Q: An exposed phenylalanine, flanked by glutamates and leucines, marks this helical site on a histidine kinase from Alphaproteobacteria.

The target sequence is: MIDWARIAELQQDIGAEDFAELTALFLEEVEGVLDTLSDTARPEALAEQFHFLKGSALNIGFRRLAELCALAEHVAISGQPCGAPIARLRKAYAESKALFLSSEGRRALAG

The starting nanobody is: QVQLVESGGGLVQPGGSLRLSCAASGFPFSSYVMSWVRQAPGEGFEWVSSISRRGRTLDGDSAKGRFTTSRDDAKNTLYLQMSNLQPEDTGVYYCATGVAGKGVLNLYSWGQGTQVTVSS

In silico complex, binder last:
């Protein structure tokens, strides 16, 4: 679900002071793009959005979400319907965000 | 078609100020994180700042205390107010969609850039 080694690497690279702000930016970015997804959009546009989401997910360590974005991108490129892929992305994001915030909150209180 | 057009660059003396603008079109600007990055001659890209869809900002070391990033969603415009400019701030300034940070660039679309030159 979550790549905790990546999250630790990110925190080390940017420092504890900026970590909470940077992760908040990535969560807002993912949510913004997820809010704009439509299964009636052009396949090319959906593929670009899925590719973009994959990059954001990898940066915040949401490994399951990134895997689903890669699969969704492939579905869009193939011209197949994206309604189910979009639903899976939204569910995986919600699960990953809940897990991430629970662990981040614990670490923030400890630090 | 995503389009990002920067403006407001120019020649300024050390200690001076400039306000950069980025006109955005072809995407739902109000739903996207936006970033400023810059490139000095012969160097790689340096993250300057990012601003979330809700106005939350994260500033790079070069921007803290001197630069202010803002957005006007009604005008689809991103701004960078720069003050106390120094020669090391010389470079091409780009606006882009996506998140950037120290050691992290996740940028989707880029503008053509606007030149800022700080020289006495």
């Amino acid at each position: 679900m979550i790549d905790w080694a990546r999250i630790a690497e990110l925190q080390q690279d940017i420092g504890a002071e900026d970590f909470a702000e940077l992760t908040a930016l990535f969560l807002e970015e993912v949510e913004g793009v997820l809010d704009t997804l439509s299964d009636t959009a052009r396949p090319e546009a959906l593929a670009e959005q899925f590719h973009f989401l994959k990059g954001s997910a990898l940066n915040i360590g949401f490994r399951r979400l990134a895997e689903l974005c890669a699969l969704a991108e492939h579905v869009a490129i193939s011209g197949q319907p994206c309604g189910a892929p979009i639903a899976r992305l939204r569910k995986a994001y919600a699960e990953s965000k809940a897990l991430f915030l629970s662990s981040e909150g614990r670490r923030a209180l400890a630090g | 078609q995503v389009q990002l057009v920067e403006s407001g660059g120019g020649l300024v003396q050390p200690g001076g100020s400039l306000r950069l603008s980025c006109a955005a079109s072809g995407f739902p600007f109000s739903s996207y994180v936006m970033s400023w990055v810059r490139q000095a001659p012969g160097e790689g890209f340096e993250w300057v700042s990012s601003i979330s869809r809700r106005g939350r900002t994260l500033d790079g070391d070069s921007a803290k205390g001197r630069f202010t990033t803002s957005r006007d969603d009604a005008k689809n415009t991103l701004y960078l107010q720069m003050s106390n400019l120094q020669p090391e701030d010389t470079g091409v300034y780009y606006c882009a969609t996506g998140v950037a940070g120290k050691g992290v660039l996740n940028l989707y679309s880029w503008g053509q850039g606007t030149q800022v030159t700080v020289s006495s």

How should I read what follows?

A: Structures and outcomes alike are computed, so they are plausible but untested. Numbering runs sequentially along each chain, without an antibody scheme. Changed residues are the nanobody's, and those they touch are the target's.

Q: The first round is Val99Trp + Lys102Gln, in CDR3. Val99 packs on Leu25, Phe26 and Glu29, while Lys102 grazes Asp13 and Ile14. Does predicted binding rise?

A: No, it falls, and no reliable pose emerges. Tryptophan may overfill valine's space, though either change could be responsible.

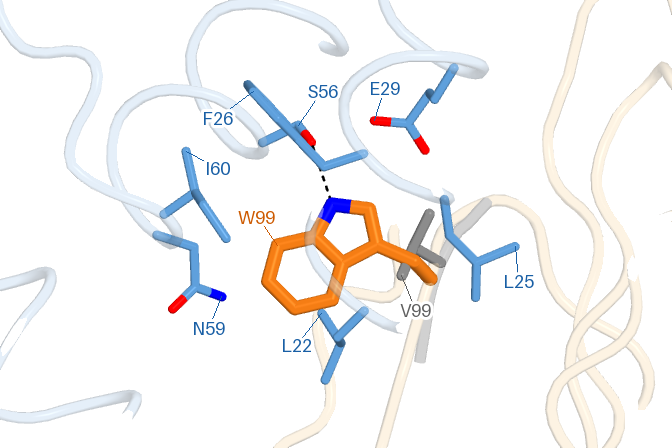
Val99Trp near target Leu25, Phe26 and Glu29, with old side chains gray, new ones orange and target residues blue. Dashes in these pictures mark polar contacts in a single prediction; the text counts only contacts that most of the models share.

Q: In CDR1, Ser30 has no steady contact and Ser31 brushes Gly32 and Thr36. Is Ser30Gly + Ser31Gly an upgrade?

A: Yes, a predicted upgrade, and it becomes the running best. Gly31 forms a backbone-to-backbone hydrogen bond with target Val33. Shedding side chains probably lets the loop approach the helix.

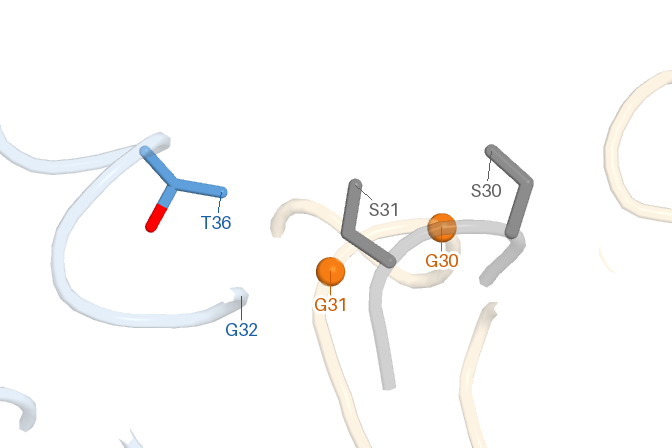
Ser30Gly + Ser31Gly beside target Gly32 and Thr36.

Q: Tyr32 packs on target Val33 and Phe52 and hydrogen-bonds to Gln49. Leu58, in CDR2, rests on Glu21 and Leu25, and Val99 sits as before. Does Tyr32Phe + Leu58Tyr + Val99Ile bind better, worse or equivalently?

A: Far worse in the prediction, with no dependable pose. The missing hydroxyl or the added bulk could explain it.

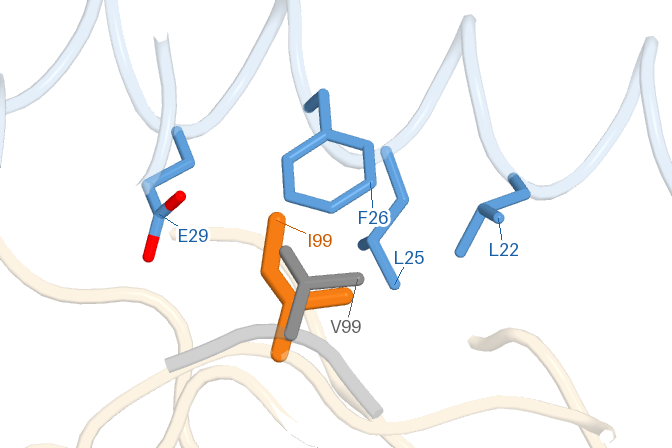
Val99Ile near target Leu25, Phe26 and Glu29.

Q: In CDR3, Gly98 skims Glu29 and Phe52, and Tyr108 packs on His51 and Phe52. Is Gly98Val + Tyr108Gln harmful or helpful?

A: Very harmful, as modelled, leaving the pose uncertain. Glutamine gives up aromatic packing, and valine may crowd the loop.

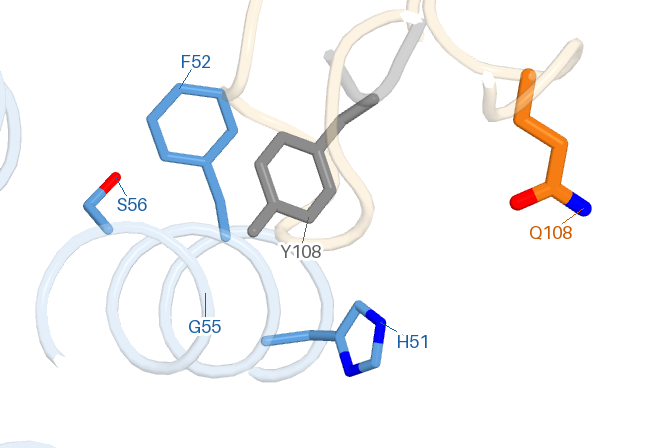
Tyr108Gln, laid onto the earlier pose, near target His51 and Phe52.

Q: In CDR2, Arg53 packs on Gly32 and salt-bridges Asp35, while Arg54 grazes Glu28. In CDR3, Gly101 barely reaches Leu22. Does Arg53Gly + Arg54Ala + Gly101Phe raise binding?

A: It does in the prediction, and all three carry forward. Gly53 loses contact and Ala54 still grazes Glu28, but Phe101 packs on Asp18 and Leu22, and the nanobody's Lys102 gains a salt bridge to Asp18. Covering more nonpolar surface plausibly helps, though no change is isolated.

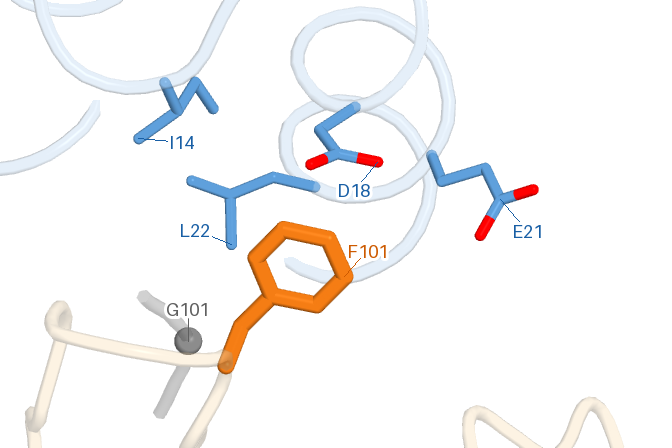
Gly101Phe among target Ile14, Asp18, Glu21 and Leu22.

Q: In CDR2, Ser52 hydrogen-bonds to Glu28, and Arg56 salt-bridges it. Is Ser52Gly + Arg56Tyr an upgrade?

A: No, a predicted downgrade. Both replacements make only glancing contact. The nanobody's Ala54 gains a backbone hydrogen bond to Glu28, apparently too little to replace the carboxylate's two partners.

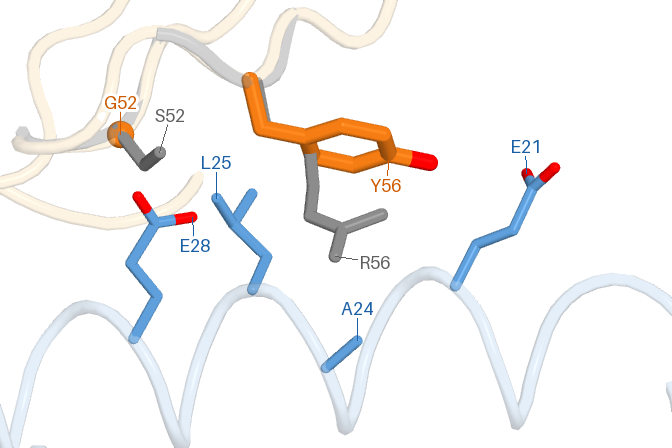
Ser52Gly + Arg56Tyr near target Glu21, Leu25 and Glu28.

Q: With Ser52 bonded to Glu28 and Gly98 skimming Glu29 and Phe52, is Ser52Val + Gly98Thr better, worse or equivalent?

A: A much worse predicted binder, without a settled pose. Valine cannot replace serine's hydrogen bond, and position 98 may lack room for a branched side chain.

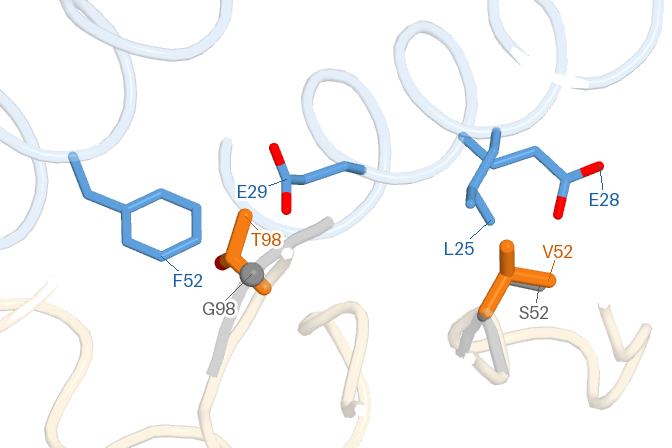
Ser52Val + Gly98Thr, laid onto the earlier pose, near target Glu28, Glu29 and Phe52.

Q: Gly31 has its backbone bond to target Val33. Does Gly31Tyr harm or help the complex?

A: It is predicted to harm it greatly. Tyr31 packs on Gly32 and Thr36, but the backbone bond disappears. The ring probably holds the loop off the helix.

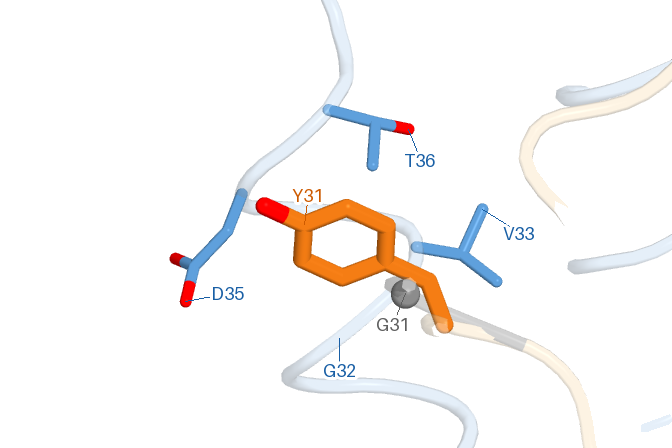
Gly31Tyr beside target Gly32, Val33 and Thr36.

Q: Leu58 and Val99 both pack on Leu25, and CDR3's Thr97 brushes Phe52. Does Leu58Asp + Thr97Leu + Val99Leu raise binding?

A: No, predicted binding drops sharply, with no credible pose. Aspartate near Glu21 may be repelled, and the leucines may fit poorly.

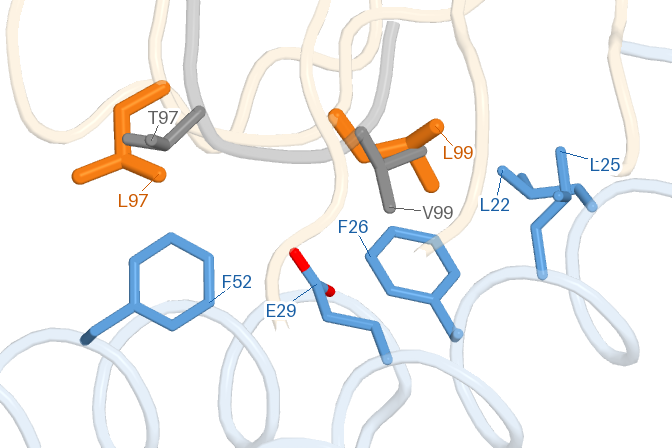
Thr97Leu + Val99Leu near target Leu25, Phe26 and Phe52.

Q: Val104, in CDR3, packs on Leu22 and Phe26. Is Val104Arg an upgrade?

A: More of a predicted sidegrade, so valine stays. Arg104 packs on Leu10 and salt-bridges Asp13, but sits close to the target's positive Arg6. The gains and costs seem to cancel.

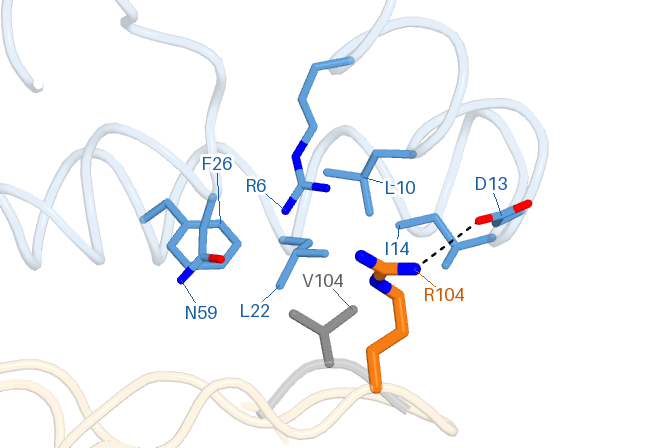
Val104Arg near target Arg6, Leu10 and Asp13.

Q: Back at Gly31 and its bond to target Val33, is Gly31Ser better, worse or equivalent?

A: Far worse, by prediction. Ser31 packs on Gly32 and loses the backbone bond. Even a small side chain seems too much here, which suggests position 31 mattered in the earlier double glycine change.

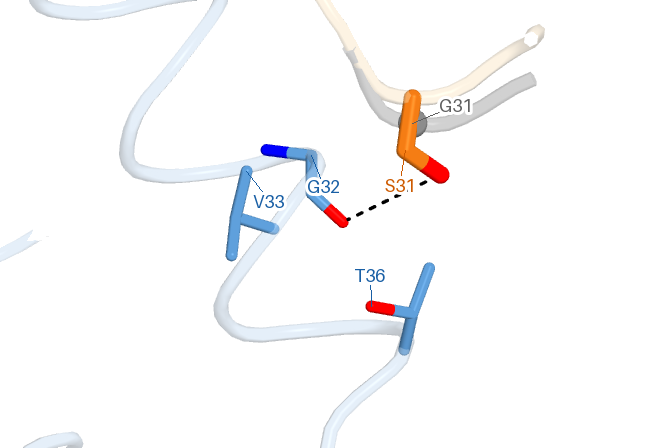
Gly31Ser beside target Gly32, Val33 and Thr36.

Q: Tyr32 contacts target Val33, Gln49 and Phe52, and Arg56 pairs with Glu28. Is Tyr32Asn + Arg56His harmful or helpful?

A: Very harmful to the modelled complex. Asn32 only brushes Glu29 and Val33, and His56 hardly reaches Leu25. Losing both ring packing and a salt bridge is the likely cost.

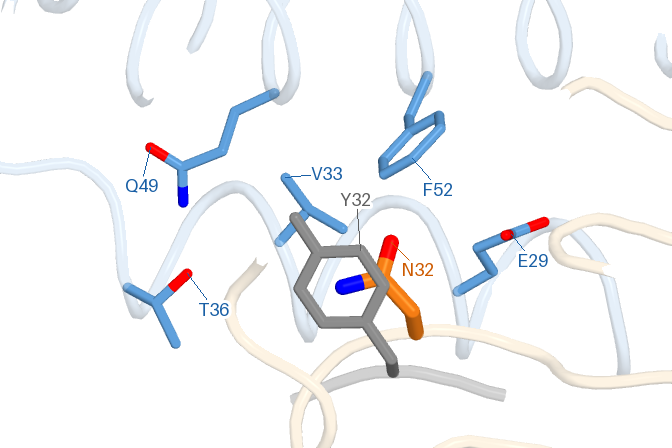
Tyr32Asn near target Val33, Gln49 and Phe52.

Q: CDR1's Pro28 packs on Thr36, Gly31 bonds to target Val33, and Phe101 covers Asp18 and Leu22. Does Pro28Thr + Gly31Asn + Phe101Gly raise binding?

A: It lowers predicted binding greatly. Thr28 has no steady contact, Asn31 merely skims the helix, and Gly101 barely reaches Leu22. Both CDR1 and CDR3 appear to lose their grip.

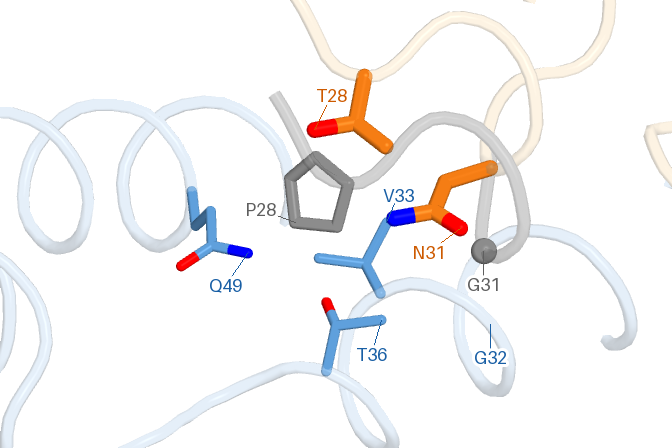
Pro28Thr + Gly31Asn near target Gly32, Val33 and Thr36.

Q: Tyr32 and Phe101 have those same contacts. Is Tyr32His + Phe101Tyr an upgrade?

A: No, a large predicted downgrade. His32 still packs on Val33 and Phe52, and Tyr101 on Asp18 and Leu22. The Gln49 hydrogen bond goes, but the contacts hardly explain so large a drop.

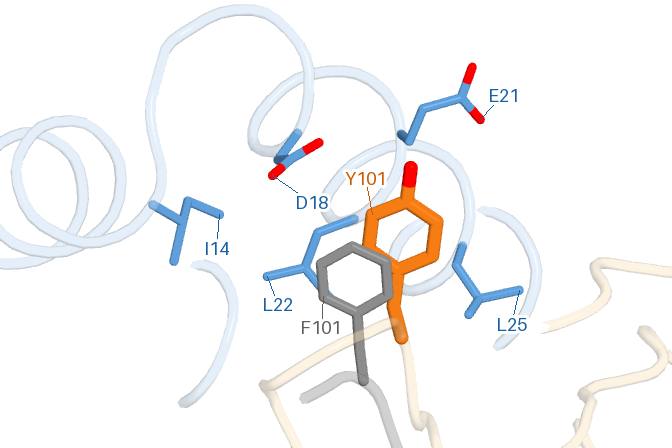
Phe101Tyr among target Ile14, Asp18 and Leu22.

Q: Asn106, in CDR3, packs on Phe26 and hydrogen-bonds to Ser56. Is Asn106Ile better, worse or equivalent?

A: A better predicted binder, and the new running best. Ile106 packs on Phe26 and Asn59, while the nanobody's Phe101 and Val104 reach Ile14 and its Arg56 regains a salt bridge to Glu21. A nonpolar side chain probably suits Phe26's ring. Gly31's backbone bond vanishes, so that bond appears dispensable.

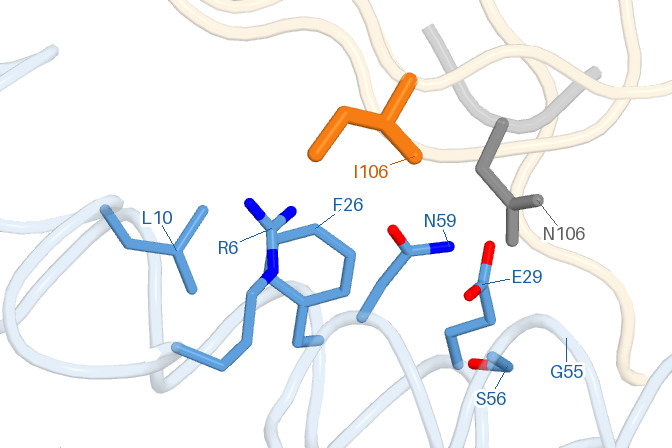
Asn106Ile near target Phe26, Ser56 and Asn59.

Q: CDR1's Gly26 grazes Glu48, and Leu58 packs on Glu21 and Leu25. Does Gly26Lys + Leu58Asn harm or help?

A: The predicted harm is severe, and no clear pose remains. Asparagine may cover Leu25 poorly, or CDR1 may need glycine's flexibility.

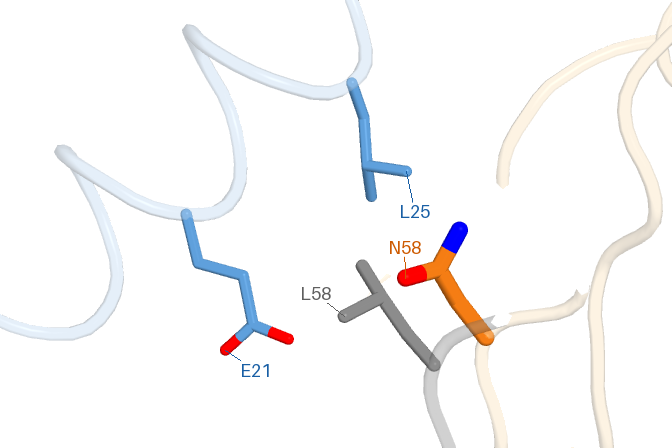
Leu58Asn beside target Glu21 and Leu25.

Q: Gly30 and Gly31 now lightly touch the helix around Thr36, and Val104 packs on Ile14 and Leu22. Does Gly30Ser + Gly31Asn + Val104Leu raise binding?

A: No, predicted binding falls steeply, with no trustworthy pose. Crowding at position 31 would fit earlier rounds, though the other changes may contribute.

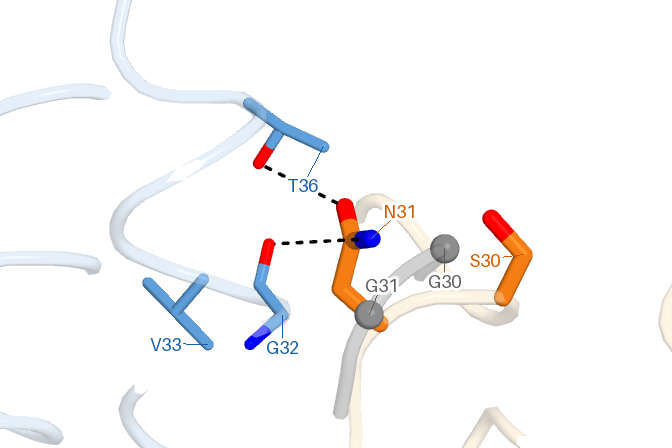
Gly30Ser + Gly31Asn near target Gly32, Val33 and Thr36.

Q: CDR1's Phe27 brushes Glu48, and Arg56 salt-bridges Glu21 and Glu28. Is Phe27Trp + Arg56Tyr an upgrade?

A: No, a major predicted downgrade, with the pose unresolved. Tyrosine lacks the charge for those glutamates, and tryptophan may distort CDR1.

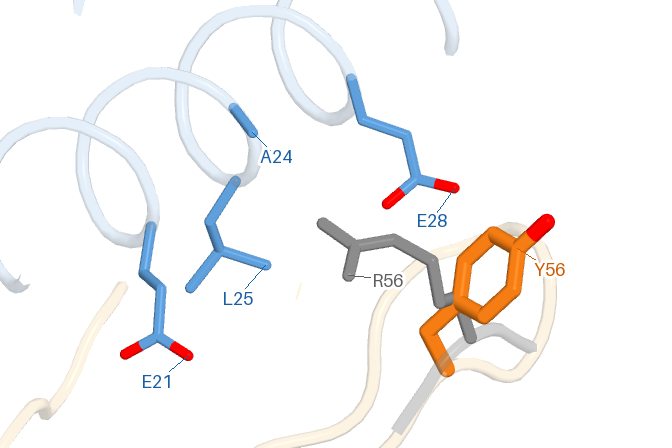
Arg56Tyr near target Glu21 and Glu28.

Q: Which design is best overall?

A: The one carrying Ser30Gly + Ser31Gly + Arg53Gly + Arg54Ala + Gly101Phe + Asn106Ile. It is predicted to bind far better than the start, with moderate confidence in its interface.

Its sequence is: QVQLVESGGGLVQPGGSLRLSCAASGFPFGGYVMSWVRQAPGEGFEWVSSISGAGRTLDGDSAKGRFTTSRDDAKNTLYLQMSNLQPEDTGVYYCATGVAFKGVLILYSWGQGTQVTVSS

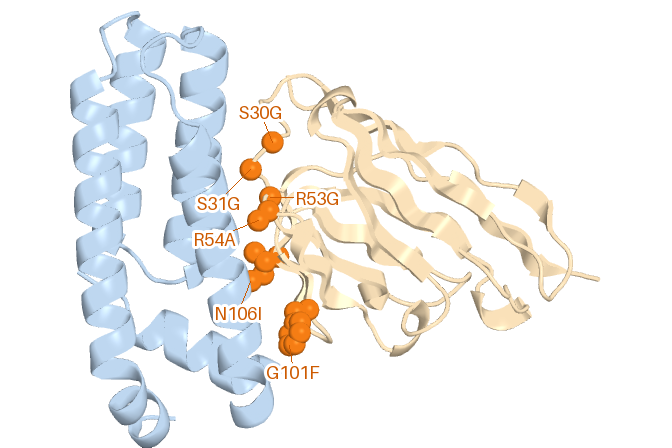
The final complex, target pale blue and nanobody pale orange, with side chains that differ from the start as orange spheres.

Q: What does this target want from a binder?

A: The predictions favor nonpolar side chains over target Ile14, Leu22, Leu25 and Phe26, supplied by Leu58, Val99, Phe101, Val104 and Ile106, though position 104 tolerates arginine. They favor the rings of Tyr32 and Tyr108 against target Phe52. The target's acidic Asp18, Glu21 and Glu28 suit Lys102, Arg56 and the hydroxyl of Ser52.

The clearest thing to avoid is a side chain at binder position 31, where glycine lies close to the helix. Bulk at 98 or 99 and replacements at 32, 52, 56 or 58 also look unfavorable, although that evidence comes only from combined changes.